The target was a DUF305 domain-containing protein from Sphingomonadaceae, and the binder was an antibody Fv.

Target sequence: MGGMGGGMQGMGQMPMMEPTAANPFPHVEMKMHMAMMHAIGADATETYVRKMIEHHRGAVEMSRLVLAGKPEGAVSRMATQSITDQNREIDALQAWLRQNGKTAQ

Starting design: VH: QVQLVQSGAEVKKPGASVKVSCKASGYTFNYYFINWVRQATGQGLEWMGWIFPIGGYKGYAQKFQGRVTMTRNTSISTAYMELSSLRSEDTAVYYCARGRSPAALGDFAYWGQGTTVTVSS VL: QSVLTQPPSVSAAPGQKVTISCSGSSSNIGSDSVSWYQQLPGTAPKLLIYDNSKRPSGIPDRFSGSKSGTSATLGITGLQTGDEADYYCGTELISGNLGVVFGGGTKLTVL

Computed backbone of the complex, before any changes:
């Protein structure tokens, strides 16, 4: 575990927590947080849209990791549905950016 | 820089097995799916399966279920694909591939150089 | 046959535009991102487009991608003789187990 200090520069130098069978998520979790931190638009509305795209990408990636472990049926169905729903929401958020003359996230 | 380096070409007889290796470097091996894709001469890309190195979880295309085994050795950052009961139709170039980012299954930004497997009598 | 359908070949003259289609279903293109690959003769495939429309670093903007419903399209403008290659679409399969599927491929000839 890295130190409690510093900004993004300090975090980039710390050892990453290694994924395990019980917790395959650390790198996806860190990637999502960094991507959300940098997802900034011209105002709060655009910033929300950009951050929600990155949040949903992270959620999809976590769902893939749990599905790779072949979870019991209820979690398998929830993770599969989450991938579908969140990709659809990403498409809608990207459409909002395009309709408002903004670059894609 | 990310590299995937595969083992050399193989010539096999029908009924034999082949095991292709894919050595990864330039990234944290455990965190990325490794996919195997093959391509017969003049044909398209055919996905075979994936392995996720942490835990050794794997998923195979139905066509290869029962004939393919994907494994890895995390201490040397190497993935393996073994195809058994070879037929002439298995003659192809076999690639390993990795997605752009952690936990990406598709969007293969990095490919091995390919391993030609020839199955002939 | 391939779950993702592409035309087997397309051709156009240097400087022109061509589009390559990829038709799928709600269980693949309709539910997940589309990638496009270029394969020059004798080489491994190269990622051209990911997330339906994004270009990796080093891919010129004359390559473009889009997705509508269960179909995706690769566009190439300002065709060069070096663009002569096979092109594949690819996506995840969302039906339970994690999987990947490719289209059958499209041979582009620059005449």
């Amino acid at each position: 575990m890295g130190g409690m200090g510093g900004g993004m520069q300090g975090m980039g130098q710390m050892p990453m927590m290694e994924p395990t069978a019980a917790n395959p998520f650390p790198h996806v979790e860190m990637k999502m947080h960094m991507a959300m931190m940098h997802a900034i638009g011209a105002d709060a509305t655009e910033t929300y849209v950009r951050k929600m795209i990155e949040h949903h990408r992270g959620a999809v990636e976590m769902s893939r990791l749990v599905l790779a472990g072949k979870p019991e049926g209820a979690v398998s169905r929830m993770a599969t549905q989450s991938i579908t729903d969140q990709n659809r929401e990403i498409d809608a958020l990207q459409a909002w950016l395009r309709q408002n003359g903004k670059t894609a996230q | 820089q990310v590299q995937l380096v595969q083992s050399g070409a193989e010539v096999k007889k029908p009924g034999a097995s082949v095991k292709v290796s894919c050595k990864a470097s330039g990234y944290t091996f455990n965190y990325y799916f490794i996919n195997w894709v093959r391509q017969a001469t003049g044909q398209g890309l055919e996905w075979m399966g994936w392995i996720f190195p942490i835990g050794g979880y794997k998923g195979y295309a139905q066509k290869f279920q029962g004939r393919v085994t994907m494994t890895r050795n995390t201490s040397i950052s190497t993935a393996y694909m073994e195809l058994s009961s070879l037929r002439s139709e298995d003659t192809a170039v076999y690639y390993c591939a990795r997605g752009r980012s952690p936990a990406a299954l598709g969007d293969f930004a990095y490919w091995g150089q390919g391993t030609t497997v020839t199955v002939s009598s | 046959q391939s779950v993702l359908t592409q035309p087997p070949s397309v051709s156009a003259a240097p400087g022109q535009k061509v589009t390559i289609s990829c038709s799928g279903s709600s269980s693949n293109i309709g539910s997940d991102s589309v990638s496009w690959y270029q394969q020059l003769p004798g080489t491994a495939p190269k990622l051209l487009i990911y997330d339906n429309s994004k270009r990796p670093s080093g891919i010129p903007d004359r390559f473009s991608g889009s997705k509508s419903g269960t179909s995706a399209t690769l566009g190439i403008t300002g065709l060069q003789t070096g663009d002569e290659a096979d092109y594949y679409c690819g996506t995840e399969l969302i039906s339970g187990n994690l999987g990947v599927v490719f289209g059958g491929g499209t041979k582009l000839t620059v005449l």

The site was largely helical, taking in His27 to Lys31, Arg57 to Gly69 and Thr80 to Asp91, with a loop around Pro19 alongside. It mixed nonpolar side chains such as Leu65 and Ala68 with charged ones such as Arg64.

Binder residues are marked heavy or light, and unmarked residues belong to the target. Numbering is sequential along each chain and follows no antibody scheme. All structures and binding outcomes here were predictions, with no affinity measurements behind them. Each mutant was compared with its parent, the best design up to that point.

## Mutant 1: light D51S and G96N

Light Asp51, in CDR-L2, formed a salt bridge with Arg57, while light Gly96, in CDR-L3, grazed Leu67 and Thr80. Against the parent, the mutant's predicted binding was judged worse. It had no reliable pose. Serine could not have kept the charge pair, a plausible cost, but the two changes were not separated.

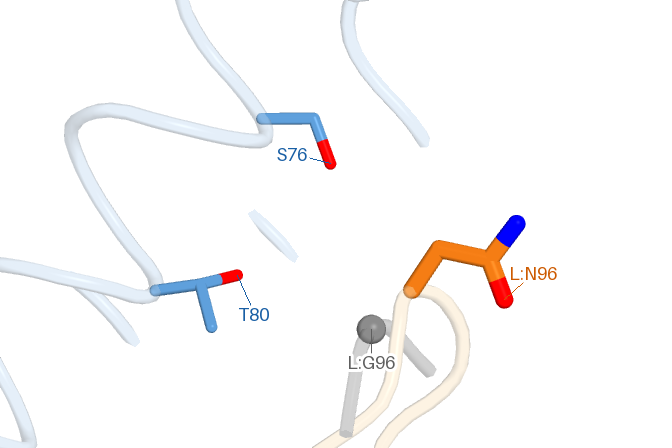
Light G96N is overlaid on the parent's pose by Ser76 and Thr80, with the old side chain gray, the new one orange and target residues blue. Throughout, dashed lines are the polar contacts of just the one model drawn; the text follows the consensus of the predictions, so the two can differ.

## Mutant 2: light K54T and L98W

Light Lys54, in CDR-L2, hydrogen-bonded to the Gln105 backbone and lay near the similarly charged Arg57. Light Leu98, in CDR-L3, rested against Arg64, Leu67 and Ala68. The computed outcome was a loss, and the mutant's placement was uncertain. Tryptophan may have been too bulky for the leucine's space, outweighing any relief of charge repulsion.

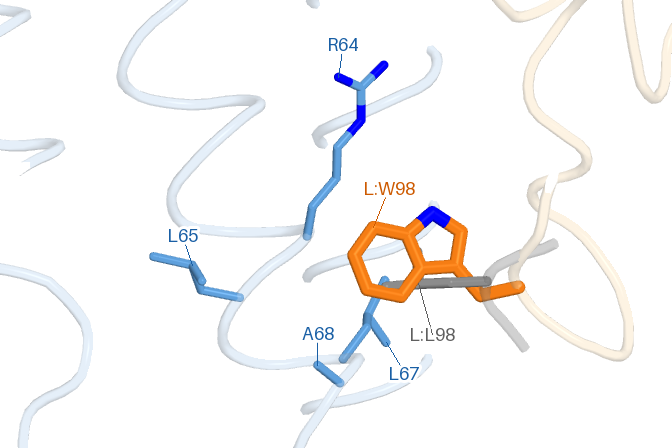
Light L98W is shown with Arg64, Leu65, Leu67 and Ala68.

## Mutant 3: heavy Y57I

Heavy Tyr57, in CDR-H2, lay over Ala68 and Gly69. With isoleucine there, the modelled grip was looser than before. No dependable pose emerged, but such small target residues leave a shallow surface that a flat ring probably covered better than a branched side chain.

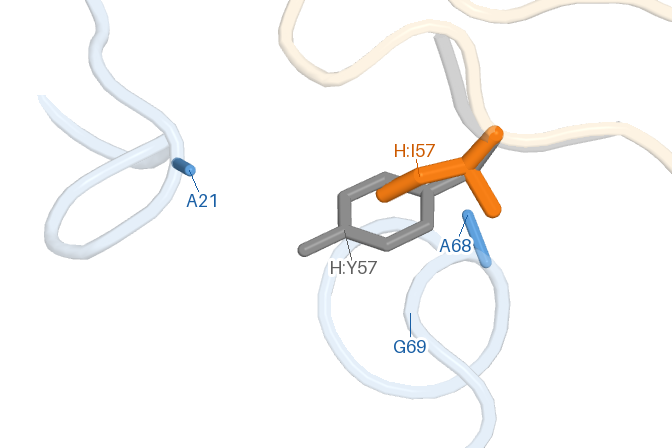
Heavy Y57I is overlaid on the parent's pose beside Ala21, Ala68 and Gly69.

## Mutant 4: light S33Q

Light Ser33, in CDR-L1, had no consistent contact with the target. Introducing glutamine raised predicted binding greatly, and this mutant became the parent.

Light Gln33 hydrogen-bonded to Asn87, suggesting that the longer amide spanned a gap that serine could not. Elsewhere, heavy Phe33 gained contact with Arg64 and the light Gly30 backbone bonded to Arg88, while light Asp32 lost its salt bridge to Arg64. The benefit may therefore have included a wider settling of the interface.

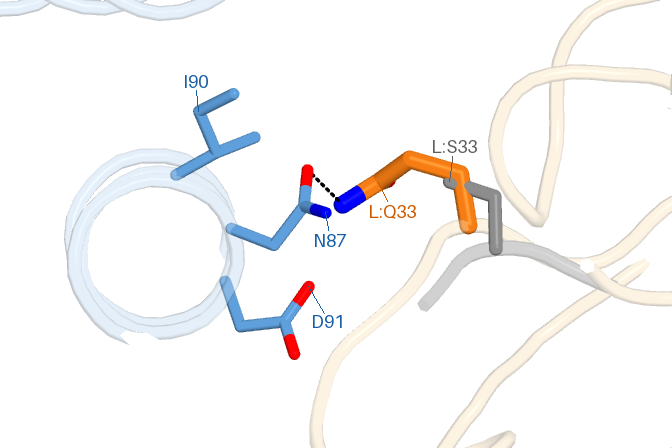
Light S33Q is shown with Asn87, Ile90 and Asp91.

## Mutant 5: heavy Y57D, light G30N and D32S

Heavy Tyr57 covered Ala68 and Gly69. In CDR-L1, light Gly30 made its backbone bond to Arg88, and light Asp32 only brushed Asn87. Of parent and mutant, the better predicted binder was the parent, by far. The mutant could not be placed with confidence. Trading a ring for a charge over a nonpolar patch was one likely cost.

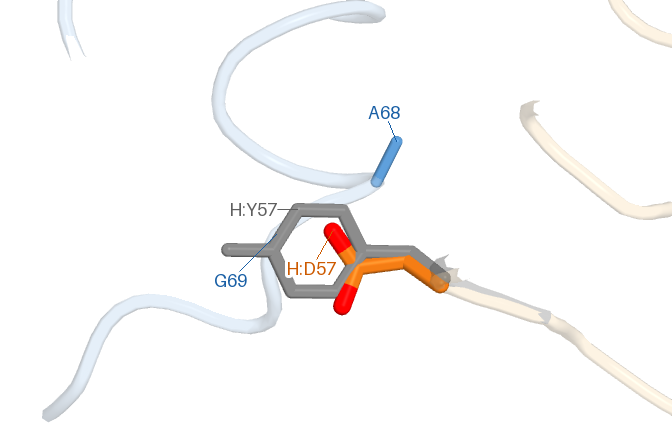
Heavy Y57D is overlaid on the parent's pose at Ala68 and Gly69.

## Mutant 6: heavy G59Y, light L98E

Heavy Gly59, in CDR-H2, just reached Lys70, and light Leu98 sat against Arg64, Leu67 and Ala68. Computed binding was judged far worse than the parent's, with no trustworthy pose. Despite the nearby arginine, glutamate probably suited this partly nonpolar spot poorly, though the added tyrosine could also have interfered.

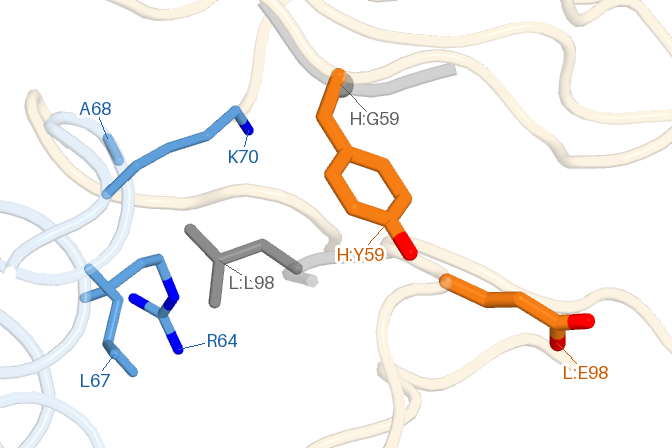
Light L98E and heavy G59Y are overlaid on the parent's pose with Arg64, Leu67, Ala68 and Lys70.

## Mutant 7: heavy I54Q, light K54Q

Heavy Ile54, in CDR-H2, leaned on Pro19 and Thr20, while light Lys54 touched Gln105 near Arg57. The predicted outcome was a wash, so the parent stayed. The mutant took a different pose, with heavy Gln54 grazing Met34 and light Gln54 making no lasting contact. The tie thus said little about either position in the original arrangement.

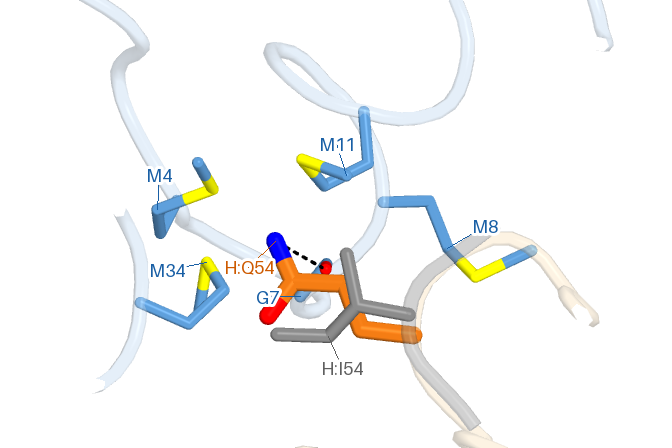
Heavy I54Q is shown near Met4, Met8, Met11 and Met34, with the parent laid onto the new pose.

## Mutant 8: heavy W50H and F52M, light G30M

In CDR-H2, heavy Trp50 met Ala68 and heavy Phe52 met Leu65; light Gly30 bonded to Arg88. The mutant's modelled grip was far looser.

Heavy His50 made no steady contact, heavy Met52 scarcely reached Leu65, and light Met30 only skimmed Arg88 and Asp91. Light Asp32 regained its salt bridge, but heavy Arg100 came near the like charge of Lys31. Thinner aromatic cover over the helix probably contributed to the loss.

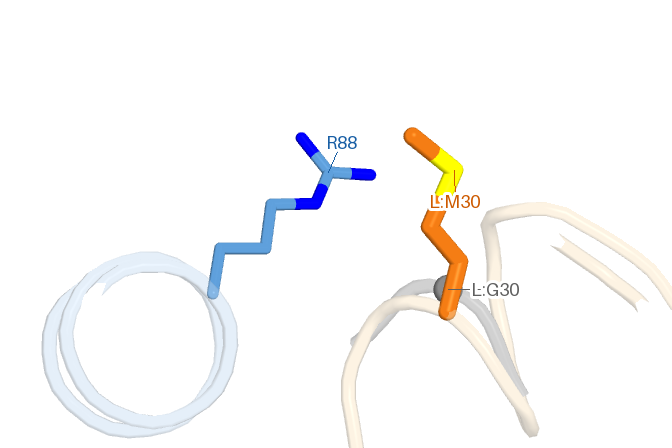
Light G30M is shown with Arg88.

## Mutant 9: heavy Y31F, light N52S and L98D

Heavy Tyr31, in CDR-H1, lay against Pro19 and His27. Light Asn52, in CDR-L2, hydrogen-bonded to Asp91, and light Leu98 contacted Arg64, Leu67 and Ala68. Introducing these changes lowered predicted binding sharply.

Heavy Phe31 kept both contacts and added Glu18, whereas light Ser52 and light Asp98 disengaged. That pointed to the light changes as the likelier cause, since both shortened the reach of a useful side chain or altered its chemistry.

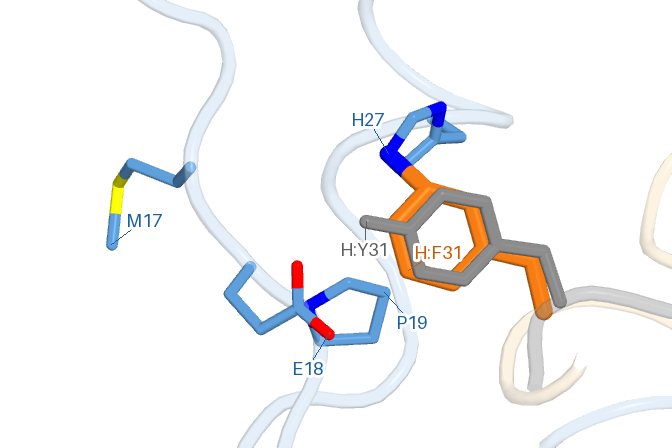
Heavy Y31F is shown with Met17, Glu18, Pro19 and His27.

## Mutant 10: heavy F33E, light S26K and G30A

Heavy Phe33, in CDR-H1, pressed on Arg64 and Ala68. In CDR-L1, light Ser26 grazed Arg88 and light Gly30 bonded to it. Of the two designs, the parent was expected to bind far better. The mutant's pose was unresolved, but losing the ring or bringing lysine near Arg88 could each have hurt.

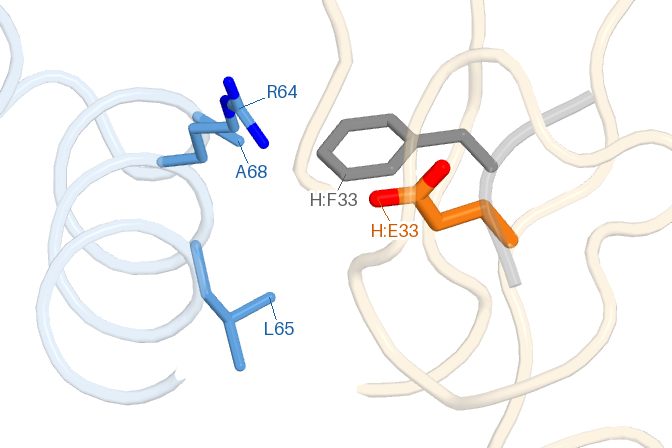
Heavy F33E is shown with Arg64, Leu65 and Ala68.

## Mutant 11: heavy Y31Q, light G30Y

Heavy Tyr31 contacted Pro19 and His27, and light Gly30 held Arg88 through its backbone. The mutant's predicted binding was judged far worse. Its pose shifted, with heavy Gln31 touching and hydrogen-bonding to His38 and light Tyr30 brushing Arg64. Removing one ring and crowding in another may have disfavored the original fit.

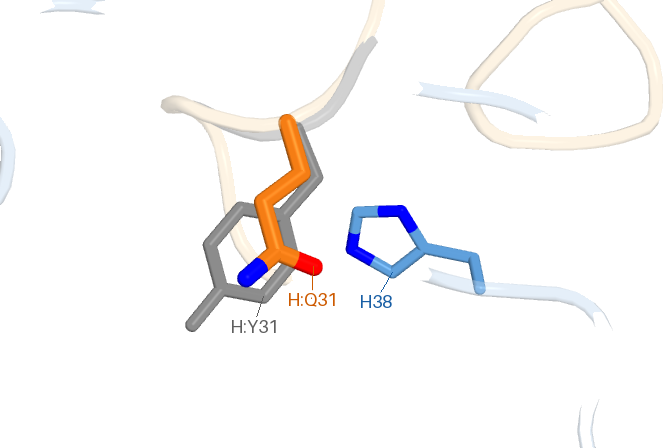
Heavy Y31Q is shown beside His38, with the parent laid onto the new pose.

## Mutant 12: heavy I54Y, light S31H

Heavy Ile54 touched Pro19 and Thr20. Light Ser31, in CDR-L1, sat against Thr84 and bonded through its backbone to Asn87. The computed outcome was a large loss.

Both replacements kept those contacts and added hydrogen bonds, heavy Tyr54 to the Pro19 and Ala21 backbone and light His31 to Arg88. However, heavy Phe33 left Arg64, and the bonds from heavy Ser101 to Lys31 and light Gly30 to Arg88 disappeared. This exchange did not clearly explain so large a drop.

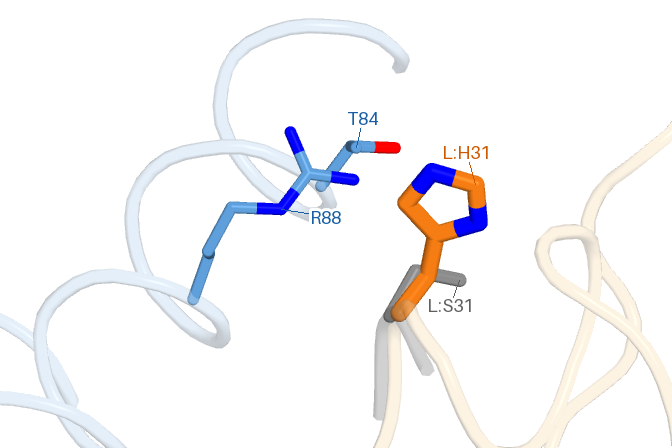
Light S31H is shown with Thr84 and Arg88.

## Mutant 13: heavy F33Y

This change added only a hydroxyl to heavy Phe33, the ring against Arg64 and Ala68. The predicted grip was far looser than before, and no convincing pose was found. The position may have lacked either room or a hydrogen-bond partner for the hydroxyl.

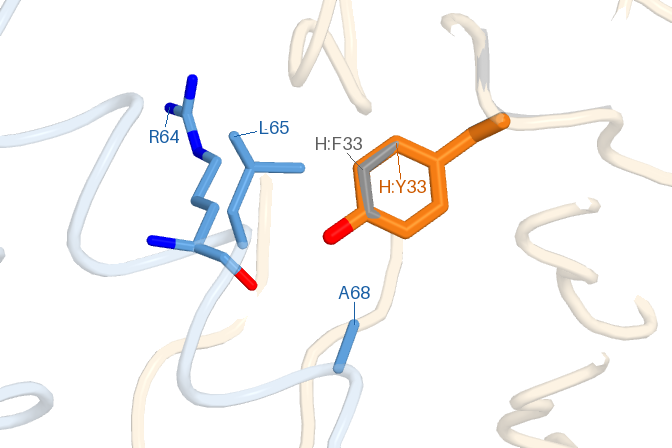
Heavy F33Y is shown with Arg64, Leu65 and Ala68.

## Mutant 14: heavy A103W, light D51W

Heavy Ala103, in CDR-H3, nestled against Glu61 and Leu65 with a backbone bond to Arg64, while light Asp51 paired with Arg57. Introducing both tryptophans lowered computed binding greatly.

Heavy Trp103 additionally reached His27, Val28 and Lys31 and hydrogen-bonded to Glu61. Light Trp51 lay against Arg57 without a salt bridge, and light Gly30 lost its bond to Arg88. The extra surface apparently could not offset those losses or possible crowding.

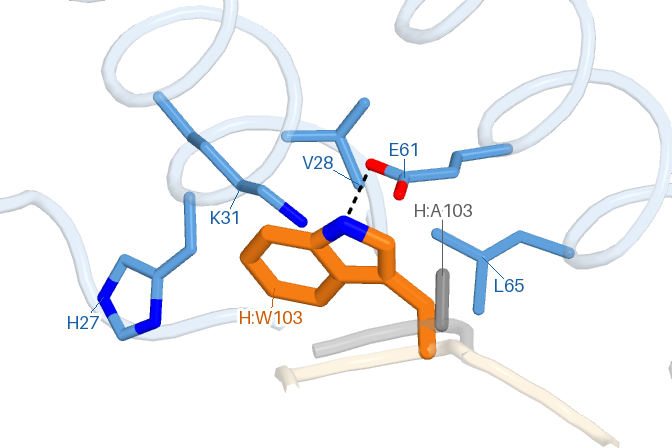
Heavy A103W is shown with His27, Val28, Lys31, Glu61 and Leu65.

## Mutant 15: heavy Y57W and K58T

Heavy Tyr57 covered Ala68 and Gly69, and its neighbor heavy Lys58 bonded through its backbone to Lys70. Of the two designs, the better predicted binder was the mutant, which became the parent.

Heavy Trp57 kept the old contacts and extended to Ala21 and Pro24, while heavy Thr58 preserved the backbone bond. The broader ring was the likelier source of the gain, although it was not tested alone.

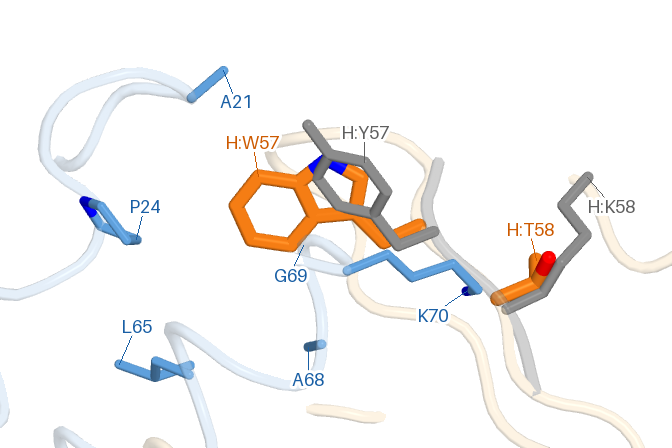
Heavy Y57W and K58T are shown with Ala21, Pro24, Ala68, Gly69 and Lys70.

## Mutant 16: heavy I54F and G55Q, light D32N

Heavy Ile54 lay along Pro19, Thr20 and Ala21, heavy Gly55 grazed Ala21, and light Asp32 grazed Asn87. Predicted binding was judged better than the parent's, and all three changes were carried forward.

Heavy Phe54 rested on Pro19 and Thr20, heavy Gln55 hydrogen-bonded to the Ala21 backbone, and light Asn32 lightly touched Ile83 and Asn87. Heavy Ser101 gained a bond to Glu61, while heavy Trp57 gave up Ala21 and Pro24. A better fit to the target loop was plausible, but no single change could be credited.

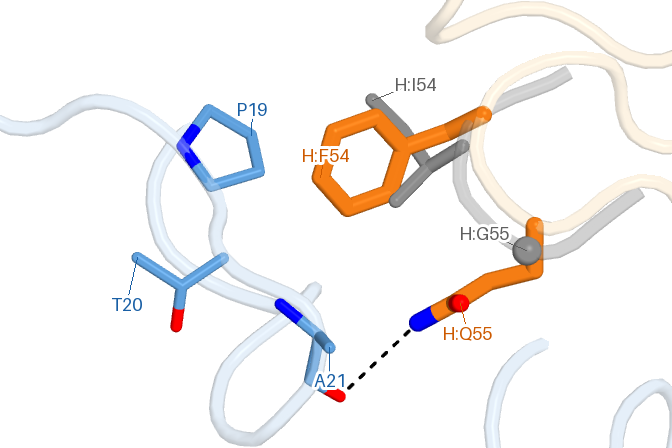
Heavy I54F and G55Q are shown with Pro19, Thr20 and Ala21.

## Mutant 17: light L98Y

Light Leu98 still lay against Arg64, Leu67 and Ala68. The modelled outcome for tyrosine was a loss. Light Tyr98 hydrogen-bonded to Arg64 and reached Ile83 but left Leu67 and Ala68. Heavy Phe33 and heavy Leu105 also lost contact with Arg64, as did heavy Ala103 with Leu65, suggesting that the larger ring disturbed its neighbors.

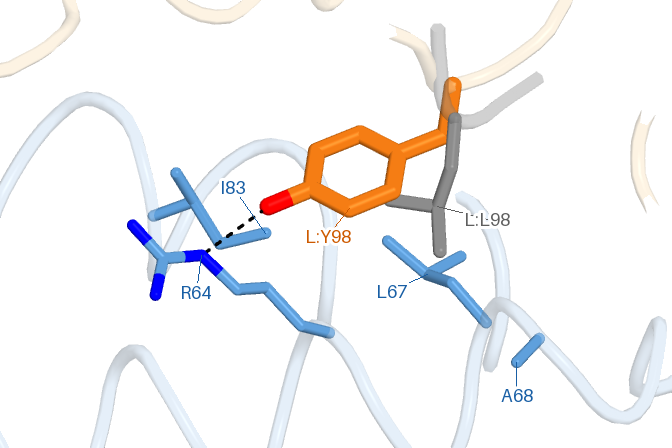
Light L98Y is shown with Arg64, Leu67, Ala68 and Ile83.

## The resulting design

Mutant 16 was the best overall and was predicted to bind far better than the start, with a confidently modelled interface. It carried heavy I54F, G55Q, Y57W and K58T, plus light D32N and S33Q.

Final design: VH: QVQLVQSGAEVKKPGASVKVSCKASGYTFNYYFINWVRQATGQGLEWMGWIFPFQGWTGYAQKFQGRVTMTRNTSISTAYMELSSLRSEDTAVYYCARGRSPAALGDFAYWGQGTTVTVSS VL: QSVLTQPPSVSAAPGQKVTISCSGSSSNIGSNQVSWYQQLPGTAPKLLIYDNSKRPSGIPDRFSGSKSGTSATLGITGLQTGDEADYYCGTELISGNLGVVFGGGTKLTVL

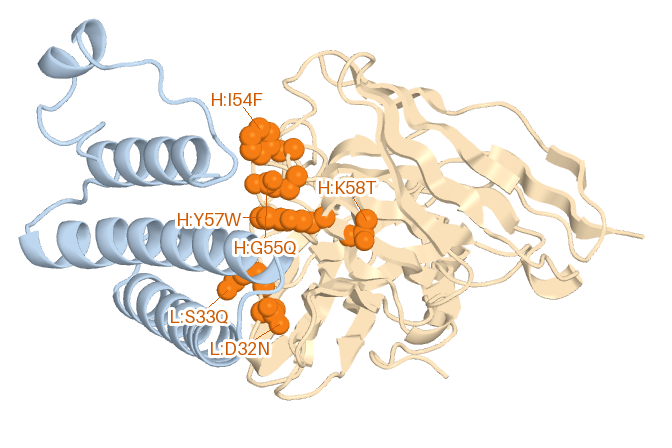
The final complex is shown with the target pale blue, the binder pale orange and side chains that differ from the start as orange spheres.

The predictions favored close nonpolar cover from Arg64 to Gly69: phenylalanine at heavy 33, aromatic rings at heavy 50, 52 and 57, and leucine at light 98. Around Pro19, they favored rings at heavy 31 and 54, with heavy Gln55 reaching the loop backbone. Compact residues at heavy 101 to 103 met His27, Lys31 and Glu61.

On the polar side, the clearest preference was glutamine at light 33, reaching Asn87. The best model also paired light Asp51 with Arg57, light Glu92 with Arg64, and light Asn52 and light Lys67 with Asp91.

Single changes argued against tyrosine at heavy 33 or light 98 and isoleucine at heavy 57. Combined changes argued, less directly, against acids on the nonpolar patch and against replacing light Gly30 or light Asp51. Extra contacts did not ensure better predicted binding, particularly when established ones were displaced.